# Variants of an antibody Fv against an Actinomycetes glyoxalase

Target, a glyoxalase from Actinomycetes: MAIGELHDVVFDCPDPDALAEFYRQLVGGEILDSDGHWTTLATPRGRVSFQRVDDYSPPKWPGQEHPQQIHLDVKVANLDESEPLVLELGATRLDGAPNGFRVYADPAGHPFCLVTS

Starting Fv, numbered sequentially along its heavy (H:) and light (L:) chains: VH: EVQLVQSGAEVKKPGESLKISCKGSGYIYTLFAIGWVRQMPGKGLEWMGMIKLYSDKIYYSEKFKVQVTISADKSISTAYLQWSSLKASDTAMYYCARITFGVTVYFDYWGQGTLVTVSS VL: DIVMTQTPLSLSVTPGQPASISCRSSQSILKSYGNRPLHWYLQKPGQSPQLLIYEVSNRFSGVPDRFSGSGSGTDFTLKISRVEAEDVGVYYCMQMSFDSSTFGQGTKVEIK

Folding the sequences together gives this model.
Amino acid sequence: MAIGELHDVVFDCPDPDALAEFYRQLVGGEILDSDGHWTTLATPRGRVSFQRVDDYSPPKWPGQEHPQQIHLDVKVANLDESEPLVLELGATRLDGAPNGFRVYADPAGHPFCLVTS
Amino acid sequence: EVQLVQSGAEVKKPGESLKISCKGSGYIYTLFAIGWVRQMPGKGLEWMGMIKLYSDKIYYSEKFKVQVTISADKSISTAYLQWSSLKASDTAMYYCARITFGVTVYFDYWGQGTLVTVSS
Amino acid sequence: DIVMTQTPLSLSVTPGQPASISCRSSQSILKSYGNRPLHWYLQKPGQSPQLLIYEVSNRFSGVPDRFSGSGSGTDFTLKISRVEAEDVGVYYCMQMSFDSSTFGQGTKVEIK
């Protein structure tokens, strides 16, 4: 028996409402609680929440100086068709790897991947 | 291309109301904020306030919070700056500008300005 | 409110010579871990302001590399390594957050 259940995954960011809207357009779902310090996005696959950090410092890519510790994989049908859409949302492409995934930074600098499987 | 197009120049009398507009195009409107900046004749730039289109929250500088109303109609990608009763001291150029979201905030693209003249 | 003070307020420069504009905040606007809310704008005669430098030192798209920004704490500087005729106008520094923002008074740059 597990001790508890996963409630949500929380991102640190400078503007919870802005980042929640980015992810709502990326993965869908409904914005729930929003109080200026915390916003929740209820997705079909679980809750993703966003916590305000006033002196926010984003992760740096690539390297280990200020590395990411966790990231999302976002499943899409086609990488070439999806890339212009995520860039229009405000993502930035981080790598040019030719394999079955691509790495981007969200507007707060969190790396995430588009994957096809 | 990102564009902000403001409504045309206005000539008004003291006590009249006014609503000027700022229409955004070339980007996803609801992912940004719109700020308003005043420039009195021969003077510098003054931040007036902003509206966050992703949350509908509105922030005013202390100087302007009772003098103007900021609003938006997201269905037509348009922000507004509004006075209920103009004064001669409201004569100025008014700019809108798009505010980025992300790590820090700044104005990246500006409208052409709307000249408001209030005289008796 | 945070007061942003620019010096000089007016600058007359021989074409091809460098120019330097200082901006000082009344309290520190840089904190640990990279929050750098100091930006520079140029308003050319008869035009809207345009972004030159964001986050202290980053040039905006299309801005020539003769423009550079630096600074920390309360003291910030915009430098133009070689002033050209198209650089005339009024330069503003600005500190900006989601709920509080302040421009400097502006520095008018003219060609001699």

All structures and shifts in binding came from a model's prediction of each variant's interface, and none was measured.

## Trial 1: H:Ile28→Tyr

Tyrosine replaced H:Ile28 in CDR-H1, whose contacts were unknown because the starting Fv, the first template, could not be placed reliably on the target. Computed binding went down. The variant's placement was also uncertain, leaving no contacts to explain the result, and the template was kept.

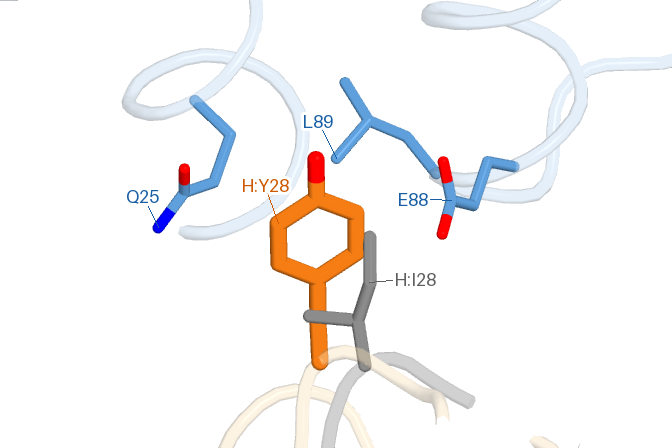
H:Ile28→Tyr, with the old side chain in gray, the new one in orange and target residues Gln25, Glu88 and Leu89 in blue. In every panel, a dashed line is a polar contact in that particular model; some don't hold up in repeat predictions, and the text doesn't count them.

## Trial 2: H:Thr100→Tyr + L:Tyr33→Ser

H:Thr100 in CDR-H3 became tyrosine and L:Tyr33 in CDR-L1 became serine; neither had assignable contacts. The pair came out ahead in the prediction and became the template.

The Fv now had a defined position. L:Ser33 hydrogen-bonded to the backbone of target Tyr56 and rested against Ser57, while H:Tyr100 grazed target Gly90 and Pro107. The smaller serine may have let CDR-L1 approach the target loop, although either change could have been responsible.

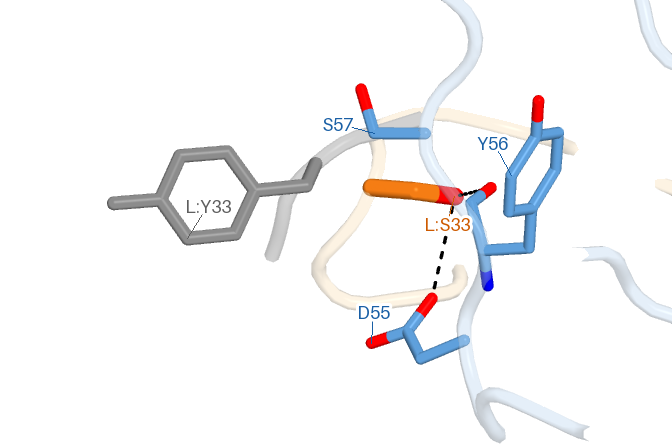
L:Tyr33→Ser beside target Asp55, Tyr56 and Ser57.

## Trial 3: H:Thr30→Glu

H:Thr30 in CDR-H1, which hydrogen-bonded to target Glu21, was changed to glutamate. This was predicted to destabilize the complex severely and was dropped. No reliable arrangement remained, probably because the change traded a hydrogen bond for repulsion between two carboxylates.

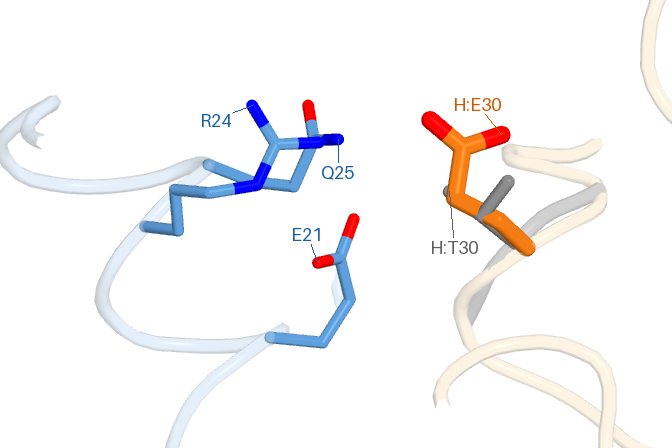
H:Thr30→Glu overlaid on the template's pose, with target Glu21, Arg24 and Gln25.

## Trial 4: H:Ile28→Gly + L:Ser33→Ala

Two residues were trimmed: H:Ile28, which lay against target Gln25, and L:Ser33, which engaged the target's Tyr56 backbone and Ser57. Computed binding fell steeply, and the template stood. The model could no longer position the Fv with confidence. Lost isoleucine packing, a more flexible CDR-H1 or the missing serine hydroxyl could each have contributed.

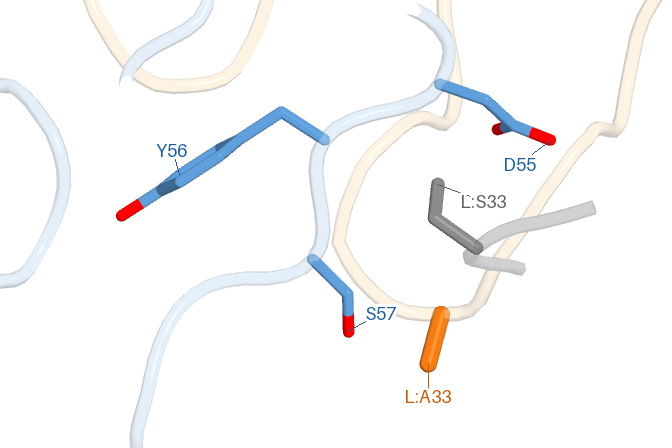
L:Ser33→Ala superimposed on the template's pose, near target Asp55, Tyr56 and Ser57.

## Trial 5: H:Leu31→Trp

Tryptophan replaced H:Leu31, a CDR-H1 residue nestled among Glu21, Gln25 and Leu89 on the target's helices. The variant came out far behind in the prediction and was set aside. Its binding mode was unresolved, suggesting that a space suited to leucine could not accommodate a broad, rigid indole.

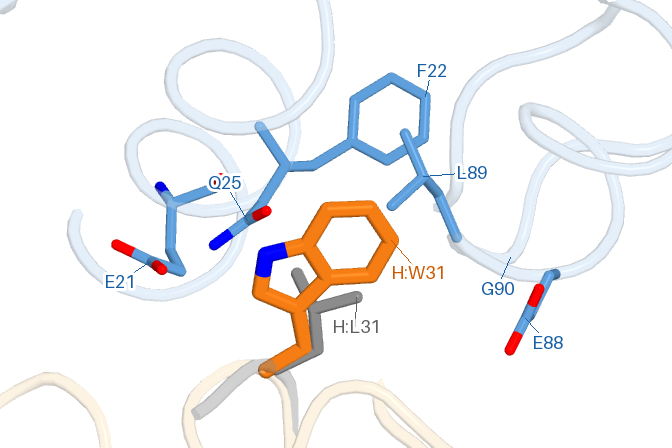
H:Leu31→Trp laid onto the template's pose, among target Glu21, Phe22, Gln25, Glu88, Leu89 and Gly90.

## Trial 6: H:Ser55→Glu

In CDR-H2, H:Ser55 touched target Asp17 and was exchanged for glutamate. Computed binding dropped sharply, so serine stayed. No dependable contacts emerged. As at H:30, the likely cause was a negative charge placed beside an acidic target residue.

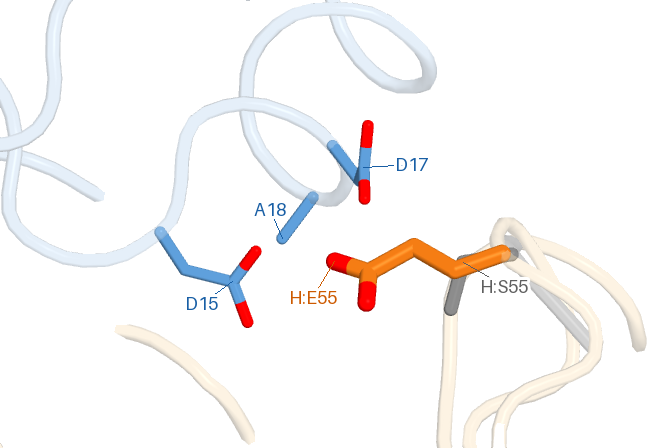
H:Ser55→Glu overlaid on the template's pose, with target Asp15, Asp17 and Ala18.

## Trial 7: L:Ser33→Asn

Asparagine replaced L:Ser33, the residue contacting the target's Tyr56 backbone and Ser57. The change was predicted to destabilize the complex greatly and was not kept. The Fv lost its defined placement. Since asparagine can also form hydrogen bonds, its larger size or different geometry was probably the obstacle so close to the target backbone.

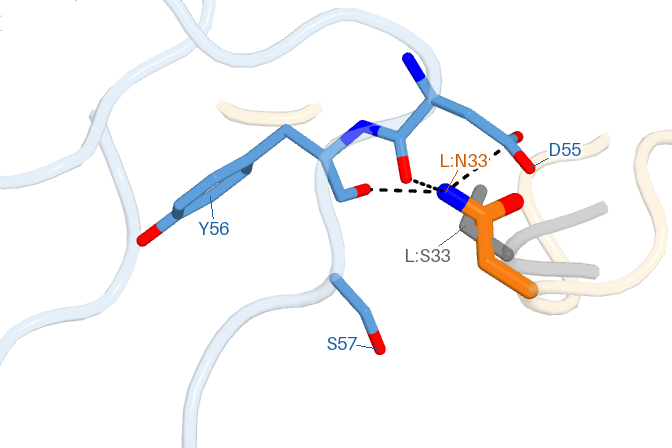
L:Ser33→Asn next to target Asp55, Tyr56 and Ser57.

## Trial 8: H:Ser55→Asn

H:Ser55, resting against target Asp17, was changed to asparagine. Computed binding went up, and the variant became the template. H:Asn55 kept the packing against Asp17 and added a hydrogen bond to it. A neutral amide reaches farther than serine and can donate to a carboxylate, which plausibly explained why it was favored where glutamate was not.

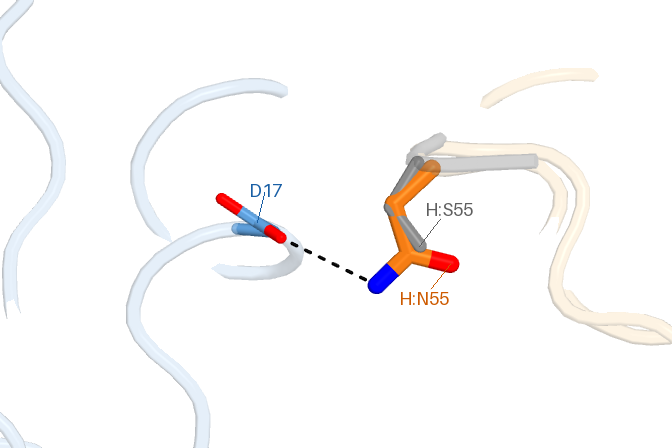
H:Ser55→Asn with target Asp17.

## Trial 9: H:Thr30→His + H:Leu31→Phe

Aromatic rings were introduced at adjacent CDR-H1 positions. H:Thr30 had hydrogen-bonded to target Glu21, and H:Leu31 had fitted against target Glu21, Phe22, Gln25 and Leu89. The prediction put the pair far behind, and neither was retained. The complex had no trustworthy geometry. Crowding at H:31 would agree with the tryptophan result, but the histidine's share could not be separated.

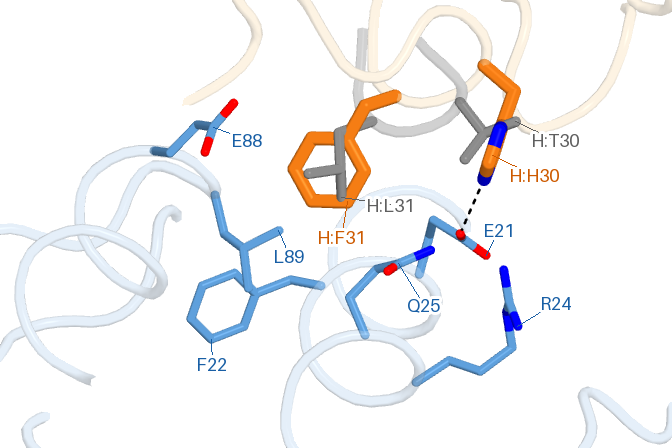
H:Thr30→His + H:Leu31→Phe among target Glu21, Phe22, Arg24, Gln25, Glu88 and Leu89.

## Trial 10: H:Phe101→Gln + L:Ser32→Arg

Glutamine replaced H:Phe101 in CDR-H3, which only brushed target Asp15, Ala18 and Pro107. Arginine replaced L:Ser32 in CDR-L1, which hydrogen-bonded to target Asp55 through backbone and side chain. Computed binding went down, leaving the template unchanged.

H:Gln101 made the same faint contacts as phenylalanine. L:Arg32 kept the backbone bond, lay against Asp55 and formed a salt bridge with it in place of serine's side-chain bond. These contacts did not explain the decline.

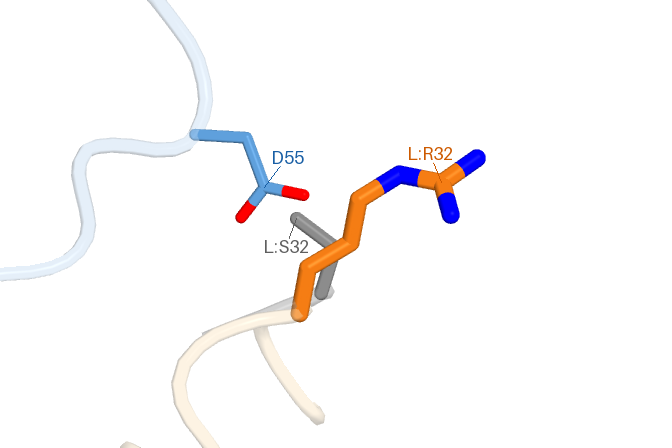
L:Ser32→Arg beside target Asp55.

## Trial 11: H:Phe101→Val

H:Phe101, with its glancing contacts to target Asp15, Ala18 and Pro107, was changed to valine. This was predicted to stabilize the complex substantially and was carried forward.

H:Val101 packed against Asp15 and Ala18. Elsewhere, L:Ser33 gained packing and a hydrogen bond with target Asp55 and recovered its bond to the Tyr56 backbone, which had lapsed in the template. The compact, nonpolar side chain may have let the whole Fv sit closer.

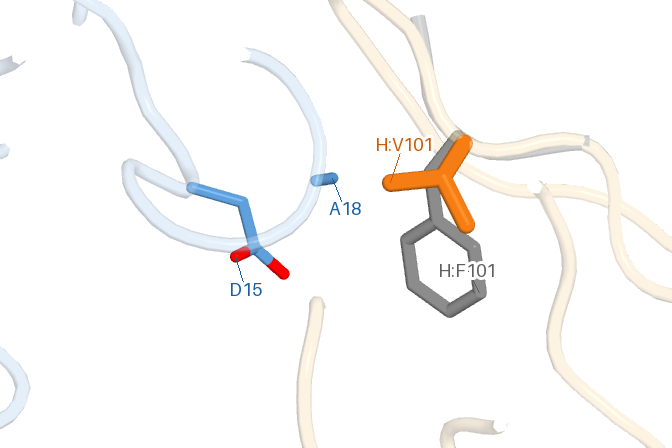
H:Phe101→Val with target Asp15 and Ala18.

## Trial 12: H:Tyr54→His

Histidine replaced H:Tyr54 in CDR-H2, which hydrogen-bonded to target Asp15 and lay across Asp15, Asp17, Ala18 and Glu21. Computed binding plunged, and tyrosine was retained. The variant could not be docked convincingly, perhaps because the shorter histidine could neither cover that surface nor reach Asp15 in the same way.

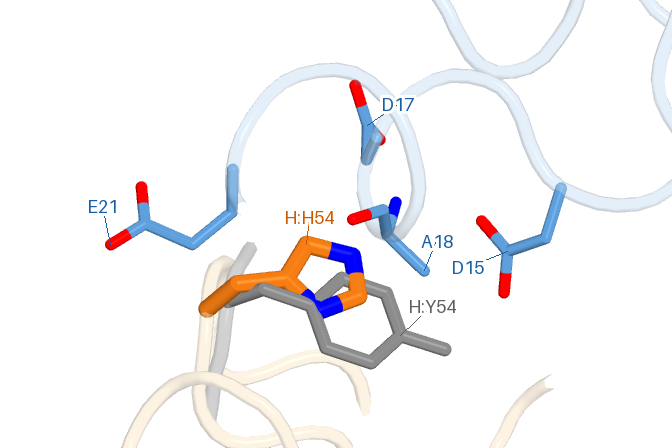
H:Tyr54→His near target Asp15, Asp17, Ala18 and Glu21.

## Trial 13: H:Val101→Thr + L:Phe98→Ile

H:Val101, seated on target Asp15 and Ala18, became threonine. L:Phe98 in CDR-L3, lying against target Pro14 and Asp15, became isoleucine. Together they came out far behind in the prediction and were discarded.

H:Thr101 contacted only Asp15, and L:Ile98 merely skimmed target Pro14 and Arg52. L:Ser33 lost its hold on target Asp55, and L:Asn35 lost a hydrogen bond to the target's Tyr56 backbone. Poorer nonpolar packing from either change may have loosened the wider interface.

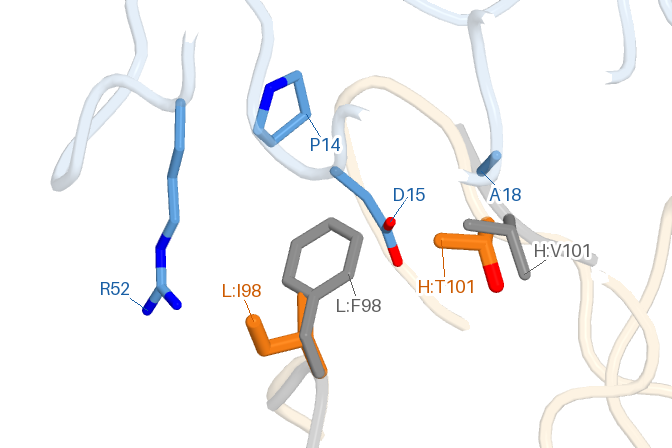
H:Val101→Thr + L:Phe98→Ile with target Pro14, Asp15, Ala18 and Arg52.

## Trial 14: H:Thr30→Lys + L:Arg36→Ala

Lysine replaced H:Thr30, the hydrogen-bond partner of target Glu21, and alanine replaced L:Arg36 in CDR-L1, which had no persistent target contact. Computed binding rose, and both changes were kept.

H:Lys30 lay along Glu21 and formed a salt bridge with it, despite the nearby positive charge of target Arg24. L:Ala36 made no lasting contact, and L:Ser33 lost its interactions with target Asp55 and the Tyr56 backbone. The salt bridge was a plausible source of the gain, given the opposite result with glutamate, but an indirect effect of removing the arginine could not be excluded.

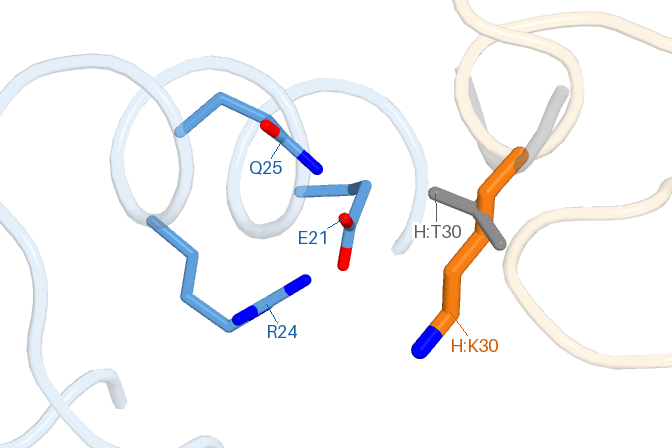
H:Thr30→Lys beside target Glu21, Arg24 and Gln25.

## The resulting design and the target's preferences

The trial 14 variant was the best overall, far ahead of the starting Fv in the prediction. It carried H:Thr30→Lys + H:Ser55→Asn + H:Thr100→Tyr + H:Phe101→Val + L:Tyr33→Ser + L:Arg36→Ala.

Final Fv: VH: EVQLVQSGAEVKKPGESLKISCKGSGYIYKLFAIGWVRQMPGKGLEWMGMIKLYNDKIYYSEKFKVQVTISADKSISTAYLQWSSLKASDTAMYYCARIYVGVTVYFDYWGQGTLVTVSS VL: DIVMTQTPLSLSVTPGQPASISCRSSQSILKSSGNAPLHWYLQKPGQSPQLLIYEVSNRFSGVPDRFSGSGSGTDFTLKISRVEAEDVGVYYCMQMSFDSSTFGQGTKVEIK

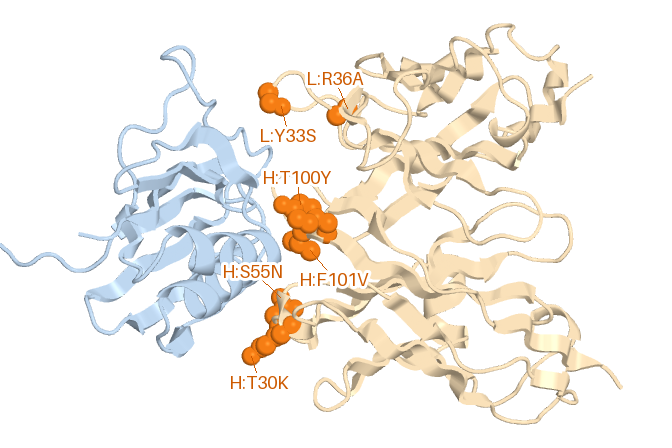
The whole final complex, with the target in pale blue, the Fv in pale orange and side chains differing from the start as orange spheres.

The predictions favored positive charges and hydrogen-bond donors facing the target's acidic patch: H:Lys52 and H:Tyr54 at Asp15, H:Asn55 at Asp17, and H:Lys30 at Glu21. They preferred modest aliphatic side chains against the helices, namely H:Leu31 and H:Val101, and aromatic rings at H:54 and probably L:98. Small serines at L:32 and L:33 suited the target's Asp55–Ser57 loop.

The modelled interface also included H:Ile28 against target Glu88 and H:Tyr100 hydrogen-bonded to the backbone of target Gly90. H:Val103 packed against target Tyr56, Pro58 and Ala108 and made a main-chain hydrogen bond with Pro107, although, like H:Lys52, it was never varied.

The predictions argued against glutamate at H:30 or H:55, bulky rings at H:31 or H:101, a smaller ring at H:54, and side chains larger than serine at L:33.